# A helical minibinder against a Secundilactobacillus DUF1659 protein

The starting design was an 80-residue minibinder whose three helices lay against a helix, a strand and the adjoining loops of its target, a DUF1659 domain-containing protein from Secundilactobacillus. All structures and outcomes here were predicted computationally, and none was checked by experiment.

Target sequence: MNTTWNKTNLTLIMMDANDQKVRFSYSNIVEKPSDDQITKFAAVLEKLTNLTFLSAAIATTDNKTQVA

Starting design: SEEDEEEDADEAFGPLLLEFILEKADKFIEYIEKNPEIREKYRRRIDKALKKGNQKEIQKILYQALKIIAKEILEEEEAG

In silico complex, binder last:
Amino acid sequence: MNTTWNKTNLTLIMMDANDQKVRFSYSNIVEKPSDDQITKFAAVLEKLTNLTFLSAAIATTDNKTQVA
Amino acid sequence: SEEDEEEDADEAFGPLLLEFILEKADKFIEYIEKNPEIREKYRRRIDKALKKGNQKEIQKILYQALKIIAKEILEEEEAG
């Protein structure tokens, strides 16, 4: 059985001025973004918006391939 | 025309841009702070899209802003 990394998805949850959540989804990012990278990316988004960073979620997909 | 085909489908280019942003986030923050006209322009555009509830438009505006800023950072480094 061979395992290869397929993709990593990042989901950021931001809050607007009315305490409503806004989801930003980013597909096919780097395999293992660090907490510092995620925090700084969220800070970039905060500078371009009037949103506040609430949380992040990382989802990783691996492929499992049987060896012939 | 081509905008209709590739608005959200260009994920391969997204990983490269996002990797650049993740790696150079401090440069992006510095650029935005040095250019308040750009910051306010995109903040207003995003606020309008938020009031419409158009999530895809919000992400589209953000992606355009981040691409432009990335290009400006790269061009400034090459020109200097």

The binder's first helix ran from the target's Asn28–Val30 loop along the helix bearing Phe41, Val44 and Leu48. Its second set Arg43 against the end of that target helix, and its third put Leu62 among target Phe24, Leu45 and Leu48. Every swap was made in the binder, starting from the best design so far.

## Around the end of the target helix

The first mutant combined E11D, E33D and L50R. Glu11 had grazed target Asn28, Glu33 paired with target Lys47, and Leu50 rested on target Val22 and Leu51. Given these swaps, the binder was predicted to bind about as well, and they were not kept. Asp33 preserved its salt bridge and Arg50 made one to target Asp16, perhaps offsetting the lost Val22 contact.

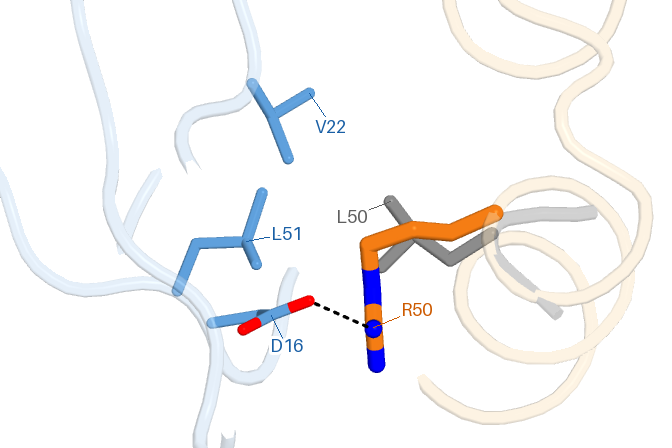
L50R beside target Asp16, Val22 and Leu51, with the old side chain gray, the new one orange and target residues blue. Here and below, any dashes link polar atoms that lie close in one sampled model; the description keeps to bonds found in a majority of the models.

Next came I32P and Y42L. Ile32 had lain against target Lys47 and Leu48, and Tyr42 just reached the latter. This mutant ranked below the start in predicted binding. Both new residues touched target Leu48, but binder Asp26 lost its salt bridge to target Lys40. Proline, lacking a backbone NH, may have disturbed the first helix.

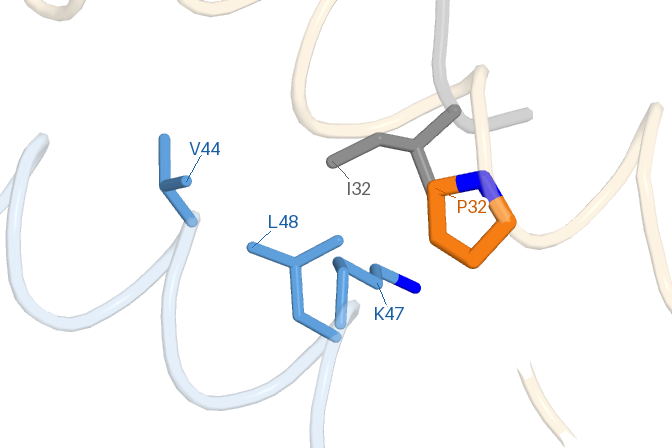
I32P beside target Val44, Lys47 and Leu48.

D26Q, R39H and L62K replaced the partners of target Lys40 and Lys47 and the leucine among target Phe24, Leu45 and Leu48. Modeling suggested that the binder lost affinity. Gln26 and His39 made little or no contact, while Lys62 left target Leu45 and Leu48 and hydrogen-bonded to target Tyr26. A charge probably suited that greasy patch poorly.

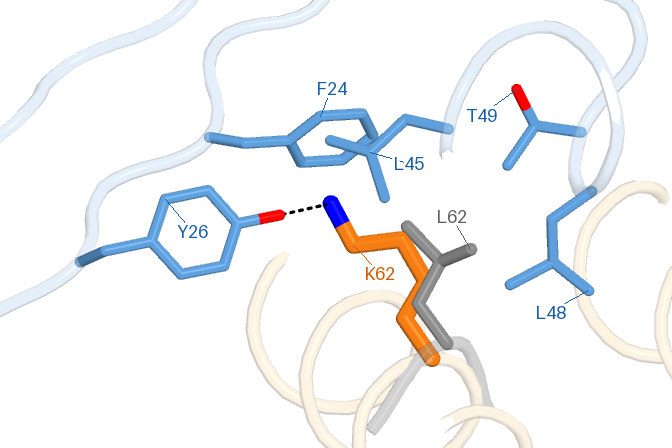
L62K among target Phe24, Tyr26, Leu45 and Leu48.

R39K and K60R exchanged basic residues, Arg39 lying against target Lys47 and Lys60 making no lasting contact. With both installed, the design was expected to be an equivalent binder, and the start was retained. Lys39 kept the contact. Binder Arg43 lost its hydrogen bonds to the target backbone, apparently at little cost.

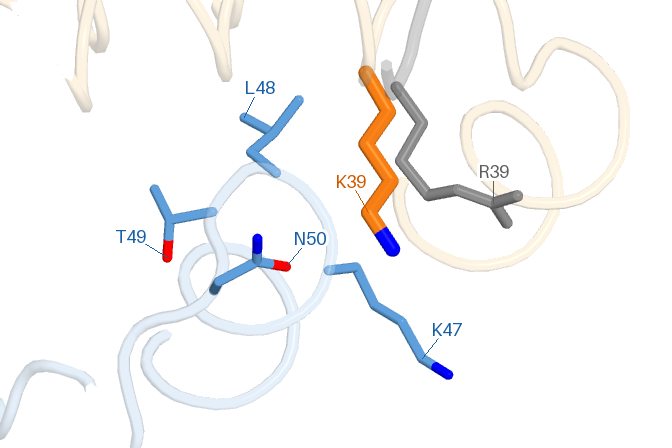
R39K near target Lys47, Leu48, Thr49 and Asn50.

I32T, L62N and L66R changed three aliphatic residues that all touched target Leu48. Versus the start, this was predicted to be a far weaker binder. Thr32 touched target Lys47, Asn62 target Phe24 and Tyr26, and Arg66 target Phe41. None still covered target Leu48, so stripping its hydrophobic surroundings was the likely cause.

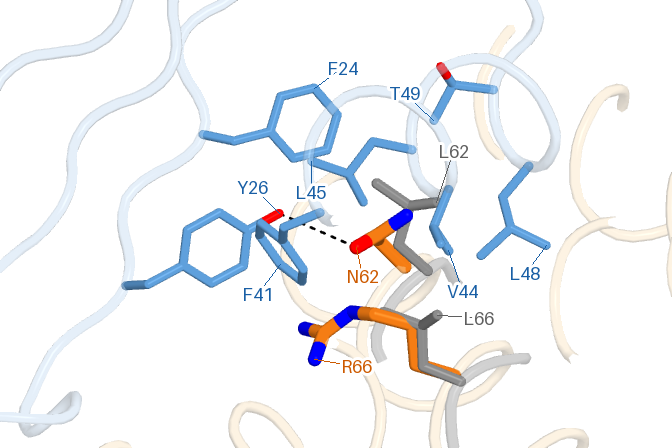
L62N and L66R among target Phe24, Tyr26, Phe41, Leu45 and Leu48.

## Target Phe41 and the Val30 loop

In the I21E, E33A and I58L mutant, the original residues had met target Phe41, Lys47 and Phe24, respectively. Given these swaps, the binder was expected to bind worse. Leu58 kept its partner, but Glu21 and Ala33 lost theirs. Either a carboxylate near the aromatic ring or the missing salt bridge could have been responsible.

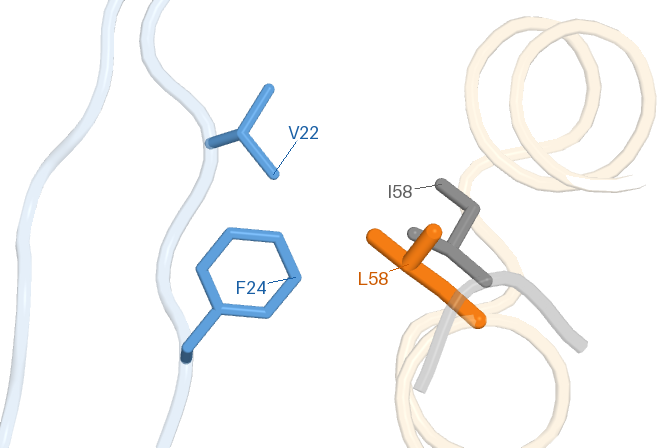
I58L beside target Val22 and Phe24.

E19N, E33D and Q55E followed. Glu19 had leaned on target Val30, Glu33 paired with target Lys47, and Gln55 hydrogen-bonded to the backbone of target Arg23. The mutant ranked above the start in predicted binding and became the best design so far. Asn19 touched target Ile29 and Val30 and hydrogen-bonded to the latter's backbone, Asp33 kept the salt bridge, and Glu55 let go. The short amide, able to donate as well as accept hydrogen bonds, plausibly suited the loop, though it was never tested alone.

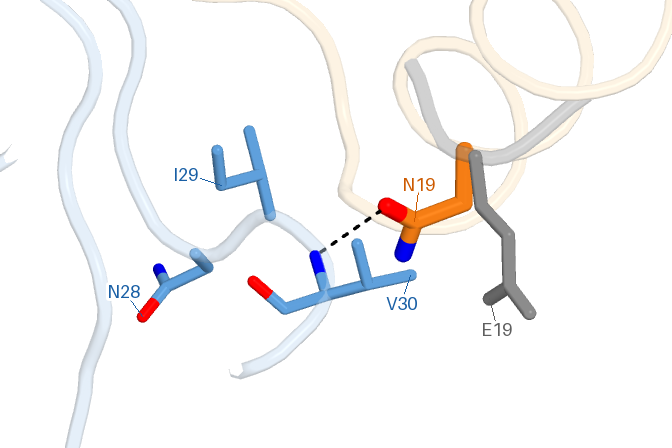
E19N against target Asn28, Ile29 and Val30.

G14V and I21T changed a glycine with no lasting contact and the isoleucine on target Phe41. Modeling suggested a gain in affinity, and both were carried forward. Val14 stayed off the target and Thr21 stayed on the ring, while binder Tyr63 and Ala65 picked up target Tyr26 and Leu48. The helices may have settled differently, since the swapped residues' own contacts explained little.

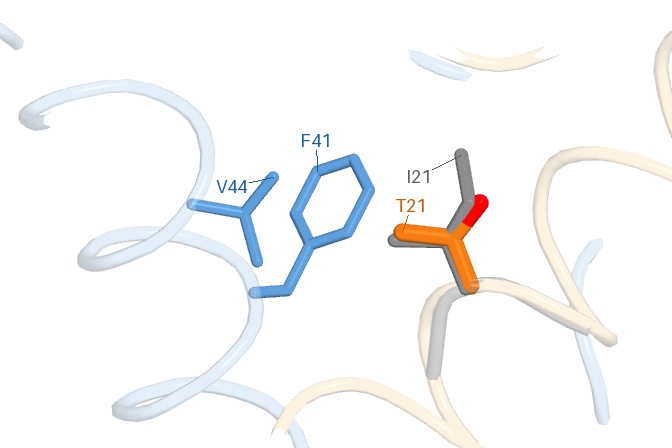
I21T beside target Phe41 and Val44.

## The flanks at target Tyr26 and Lys47

Before L16M, R39K and Y63L, Leu16 had no regular partner, Arg39 brushed target Lys47, and Tyr63 lay against target Tyr26. With the three installed, the design was predicted to be an inferior binder. Lys39 touched target Lys47, but Met16 and Leu63 made no lasting contact. Since R39K had been tolerated earlier, suspicion fell on the lost aromatic pairing.

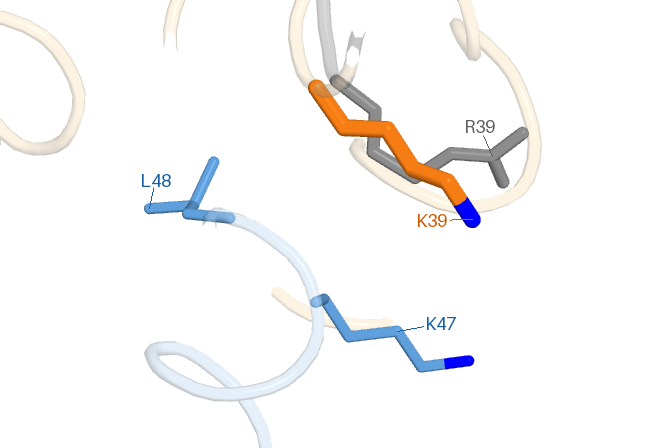
R39K beside target Lys47 and Leu48.

R39I and Y63I revisited the same neighbors of target Lys47 and Tyr26. Versus the best design so far, this was computed to be the weaker binder. Ile39 reached target Leu48, but Ile63 lost target Tyr26, again suggesting that an aliphatic side chain could not stand in for the ring.

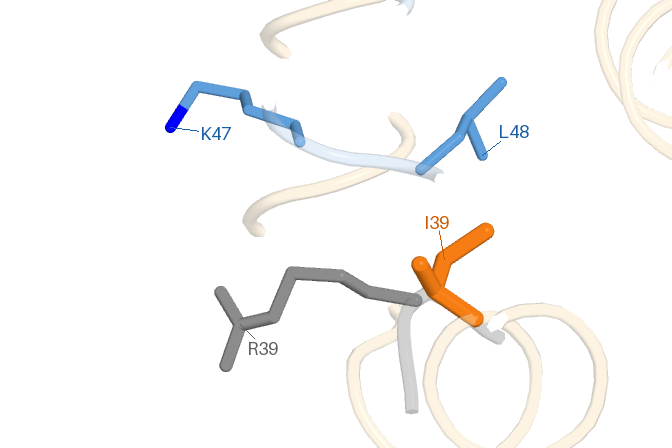
R39I beside target Lys47 and Leu48.

## Along the face of the target helix

L22N, I29V and R43M came together. Leu22 had covered target Ile29, Gln37 and Phe41, binder Ile29 met target Val44, and Arg43 hydrogen-bonded to the backbone of target Glu46, Lys47 and Thr49. Given these swaps, the binder was predicted to bind far worse. The pose shifted: Asn22 bonded to target Asp36, Val29 moved to target Lys47, and Met43 packed without hydrogen bonds. Loosening both ends of the interface probably let the binder slide.

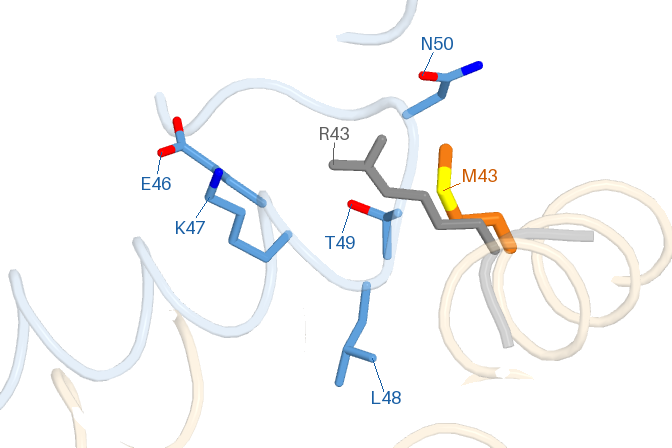
R43M beside target Glu46, Lys47, Leu48, Thr49 and Asn50.

T21M and I58L altered the residues on target Phe41 and Phe24. The mutant ranked below the best design so far in modeled binding. Met21 added target Val44 and Leu58 kept its partner, but binder Arg43 lost part of its hold. The contacts offered no clear explanation, although both mutants containing I58L fared worse.

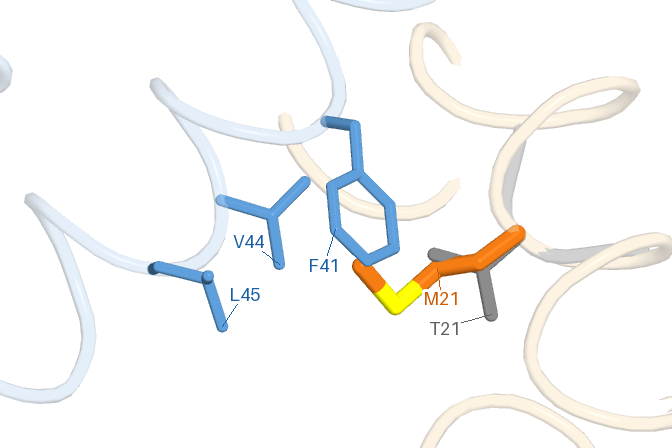
T21M beside target Phe41, Val44 and Leu45.

L22H and A25K replaced the leucine on target Ile29, Gln37 and Phe41 and the alanine against target Lys40. Modeling suggested a loss of affinity. His22 now met target Asp36, Gln37 and Lys40, and Lys25 lay against that same lysine. Lost hydrophobic packing and neighboring positive charges may both have contributed.

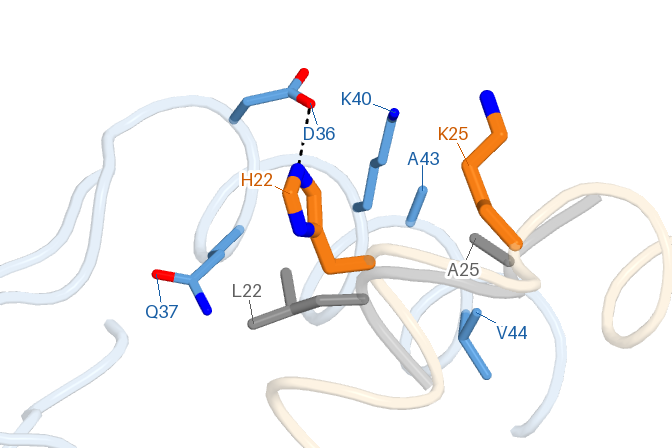
L22H and A25K near target Asp36, Gln37 and Lys40, with the old binder laid onto the new pose.

## The target strand and its adjoining loop

P15F, E23D and Y63W changed Pro15 on target Asn28, Glu23 at the fringe of target Gln37, and Tyr63 on target Tyr26. With these installed, the design was expected to be a far inferior binder. Phe15 added target Ile29, the other two kept their neighbors, and binder Gln59 lost a hydrogen bond to target Tyr26. The larger rings may have crowded this edge, but the contacts hardly explained so large a drop.

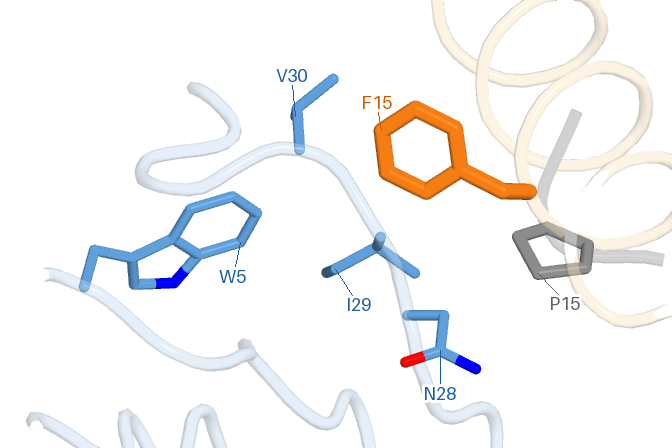
P15F near target Trp5, Asn28, Ile29 and Val30.

L18F, I32T and L62Y were next. Leu18 had bridged target Tyr26, Ile29 and Phe41, Ile32 met target Lys47 and Leu48, and Leu62 met target Leu45 and Leu48. Versus the best design so far, this was predicted to be the weaker binder. Thr32 kept its contacts, Phe18 retained only target Tyr26, and Tyr62 reached that ring as binder Gln59 and Tyr63 lost it. The aromatics were probably too bulky here.

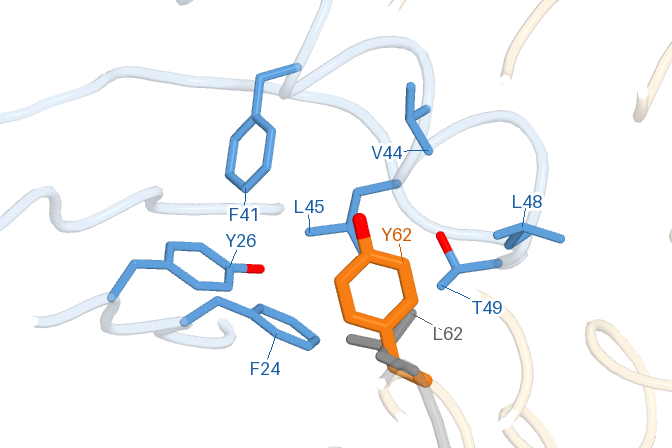
L62Y among target Phe24, Tyr26, Phe41, Leu45 and Leu48.

N19K, A25G and I32V replaced the asparagine bonded to target Val30, the alanine on target Lys40 and the isoleucine on target Lys47 and Leu48. Given these swaps, the binder was expected to bind worse. Val32 kept its partners, but Lys19 lacked the backbone hydrogen bond and Gly25 scarcely reached the target. Either loss could have mattered, as could glycine's tendency to loosen helices.

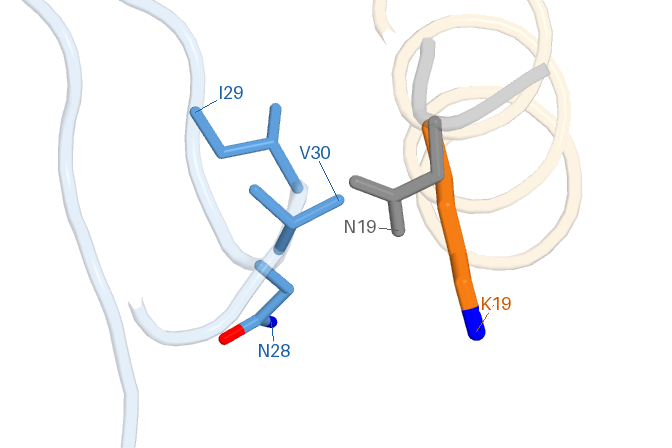
N19K against target Asn28, Ile29 and Val30.

E23D was then paired with Q59H. Glu23 had skimmed target Gln37, while Gln59 hydrogen-bonded to target Tyr26 and the backbone of target Ser25. The mutant ranked below the best design so far in predicted binding. Asp23 stayed peripheral and His59 merely rested on target Phe24, suggesting that the glutamine's hydrogen bonds were missed.

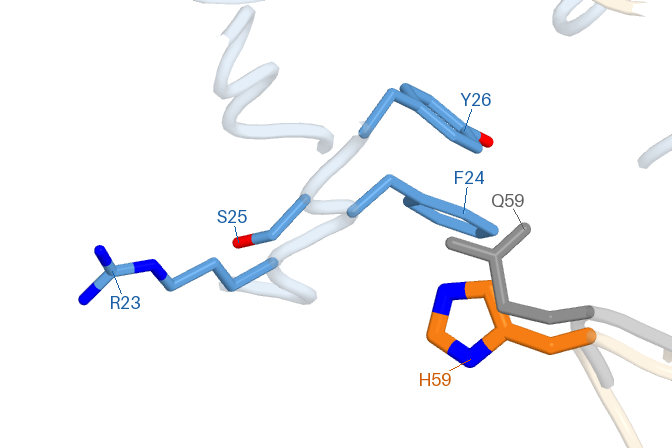
Q59H along target Arg23, Phe24, Ser25 and Tyr26.

L18I, E23D and K51R changed the leucine on target Tyr26, Ile29 and Phe41, the glutamate near target Gln37, and a lysine without a regular partner. Modeling suggested that the binder gained affinity, and all three were kept. Ile18 held both rings, Asp23 and Arg51 added no contacts, and binder Ile29, Asp33 and Ile69 gained packing around target Lys47 and Leu48. Isoleucine may have seated the helix better, but its effect was not isolated.

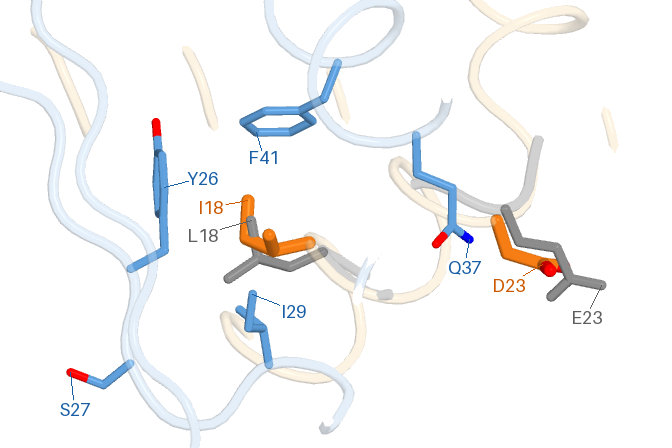
L18I and E23D near target Tyr26, Ile29, Gln37 and Phe41.

S1N, R39K and Q59N altered the free N-terminal serine, the arginine on target Lys47, and the glutamine on target Phe24 and Tyr26. With these installed, the design was predicted to be an inferior binder. Asn1 stayed free and Lys39 kept its contact, but Asn59 only grazed the rings, probably being too short to preserve the hydrogen bond to target Tyr26.

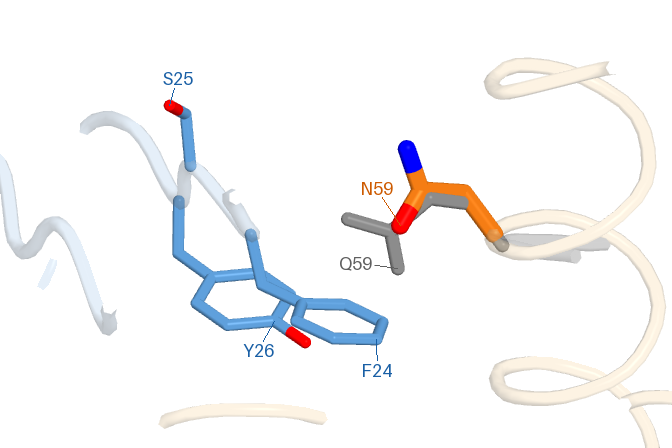
Q59N beside target Phe24, Ser25 and Tyr26.

## The whole interface

The best design overall carried G14V, L18I, E19N, I21T, E23D, E33D, K51R and Q55E. It ranked far above the start in predicted binding, with a confidently modeled interface.

Final design: SEEDEEEDADEAFVPLLINFTLDKADKFIEYIDKNPEIREKYRRRIDKALRKGNEKEIQKILYQALKIIAKEILEEEEAG

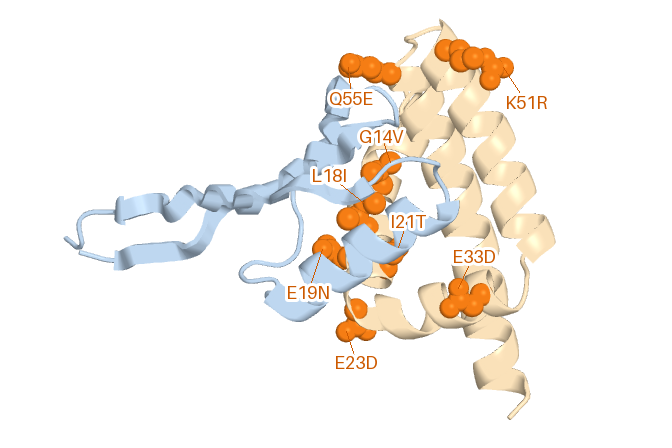
The final complex, with the target pale blue, the binder pale orange and side chains that differ from the start as orange spheres.

Because swaps always came in groups, preferences at single positions remained inferences. The predictions favored a mid-sized aliphatic core: binder Ile18 and Leu22 on target Phe41, with a compact Thr21 alongside, binder Ile29 on target Val44, and binder Ile32 and Leu62 around target Leu48. At the edges they favored amides of suitable reach, Asn19 for the backbone of target Val30 and Gln59 for target Tyr26, with binder Tyr63 against that same ring. An acid at binder position 33 complemented target Lys47, and binder Arg43 capped the target helix, although its backbone bonds appeared dispensable in one mutant.

The predictions disfavored mutants with polar or charged replacements for binder Leu22 and Leu62, larger rings at positions 15, 18 and 62, aliphatic residues at 63, or proline at 32 and glycine at 25 within the first helix.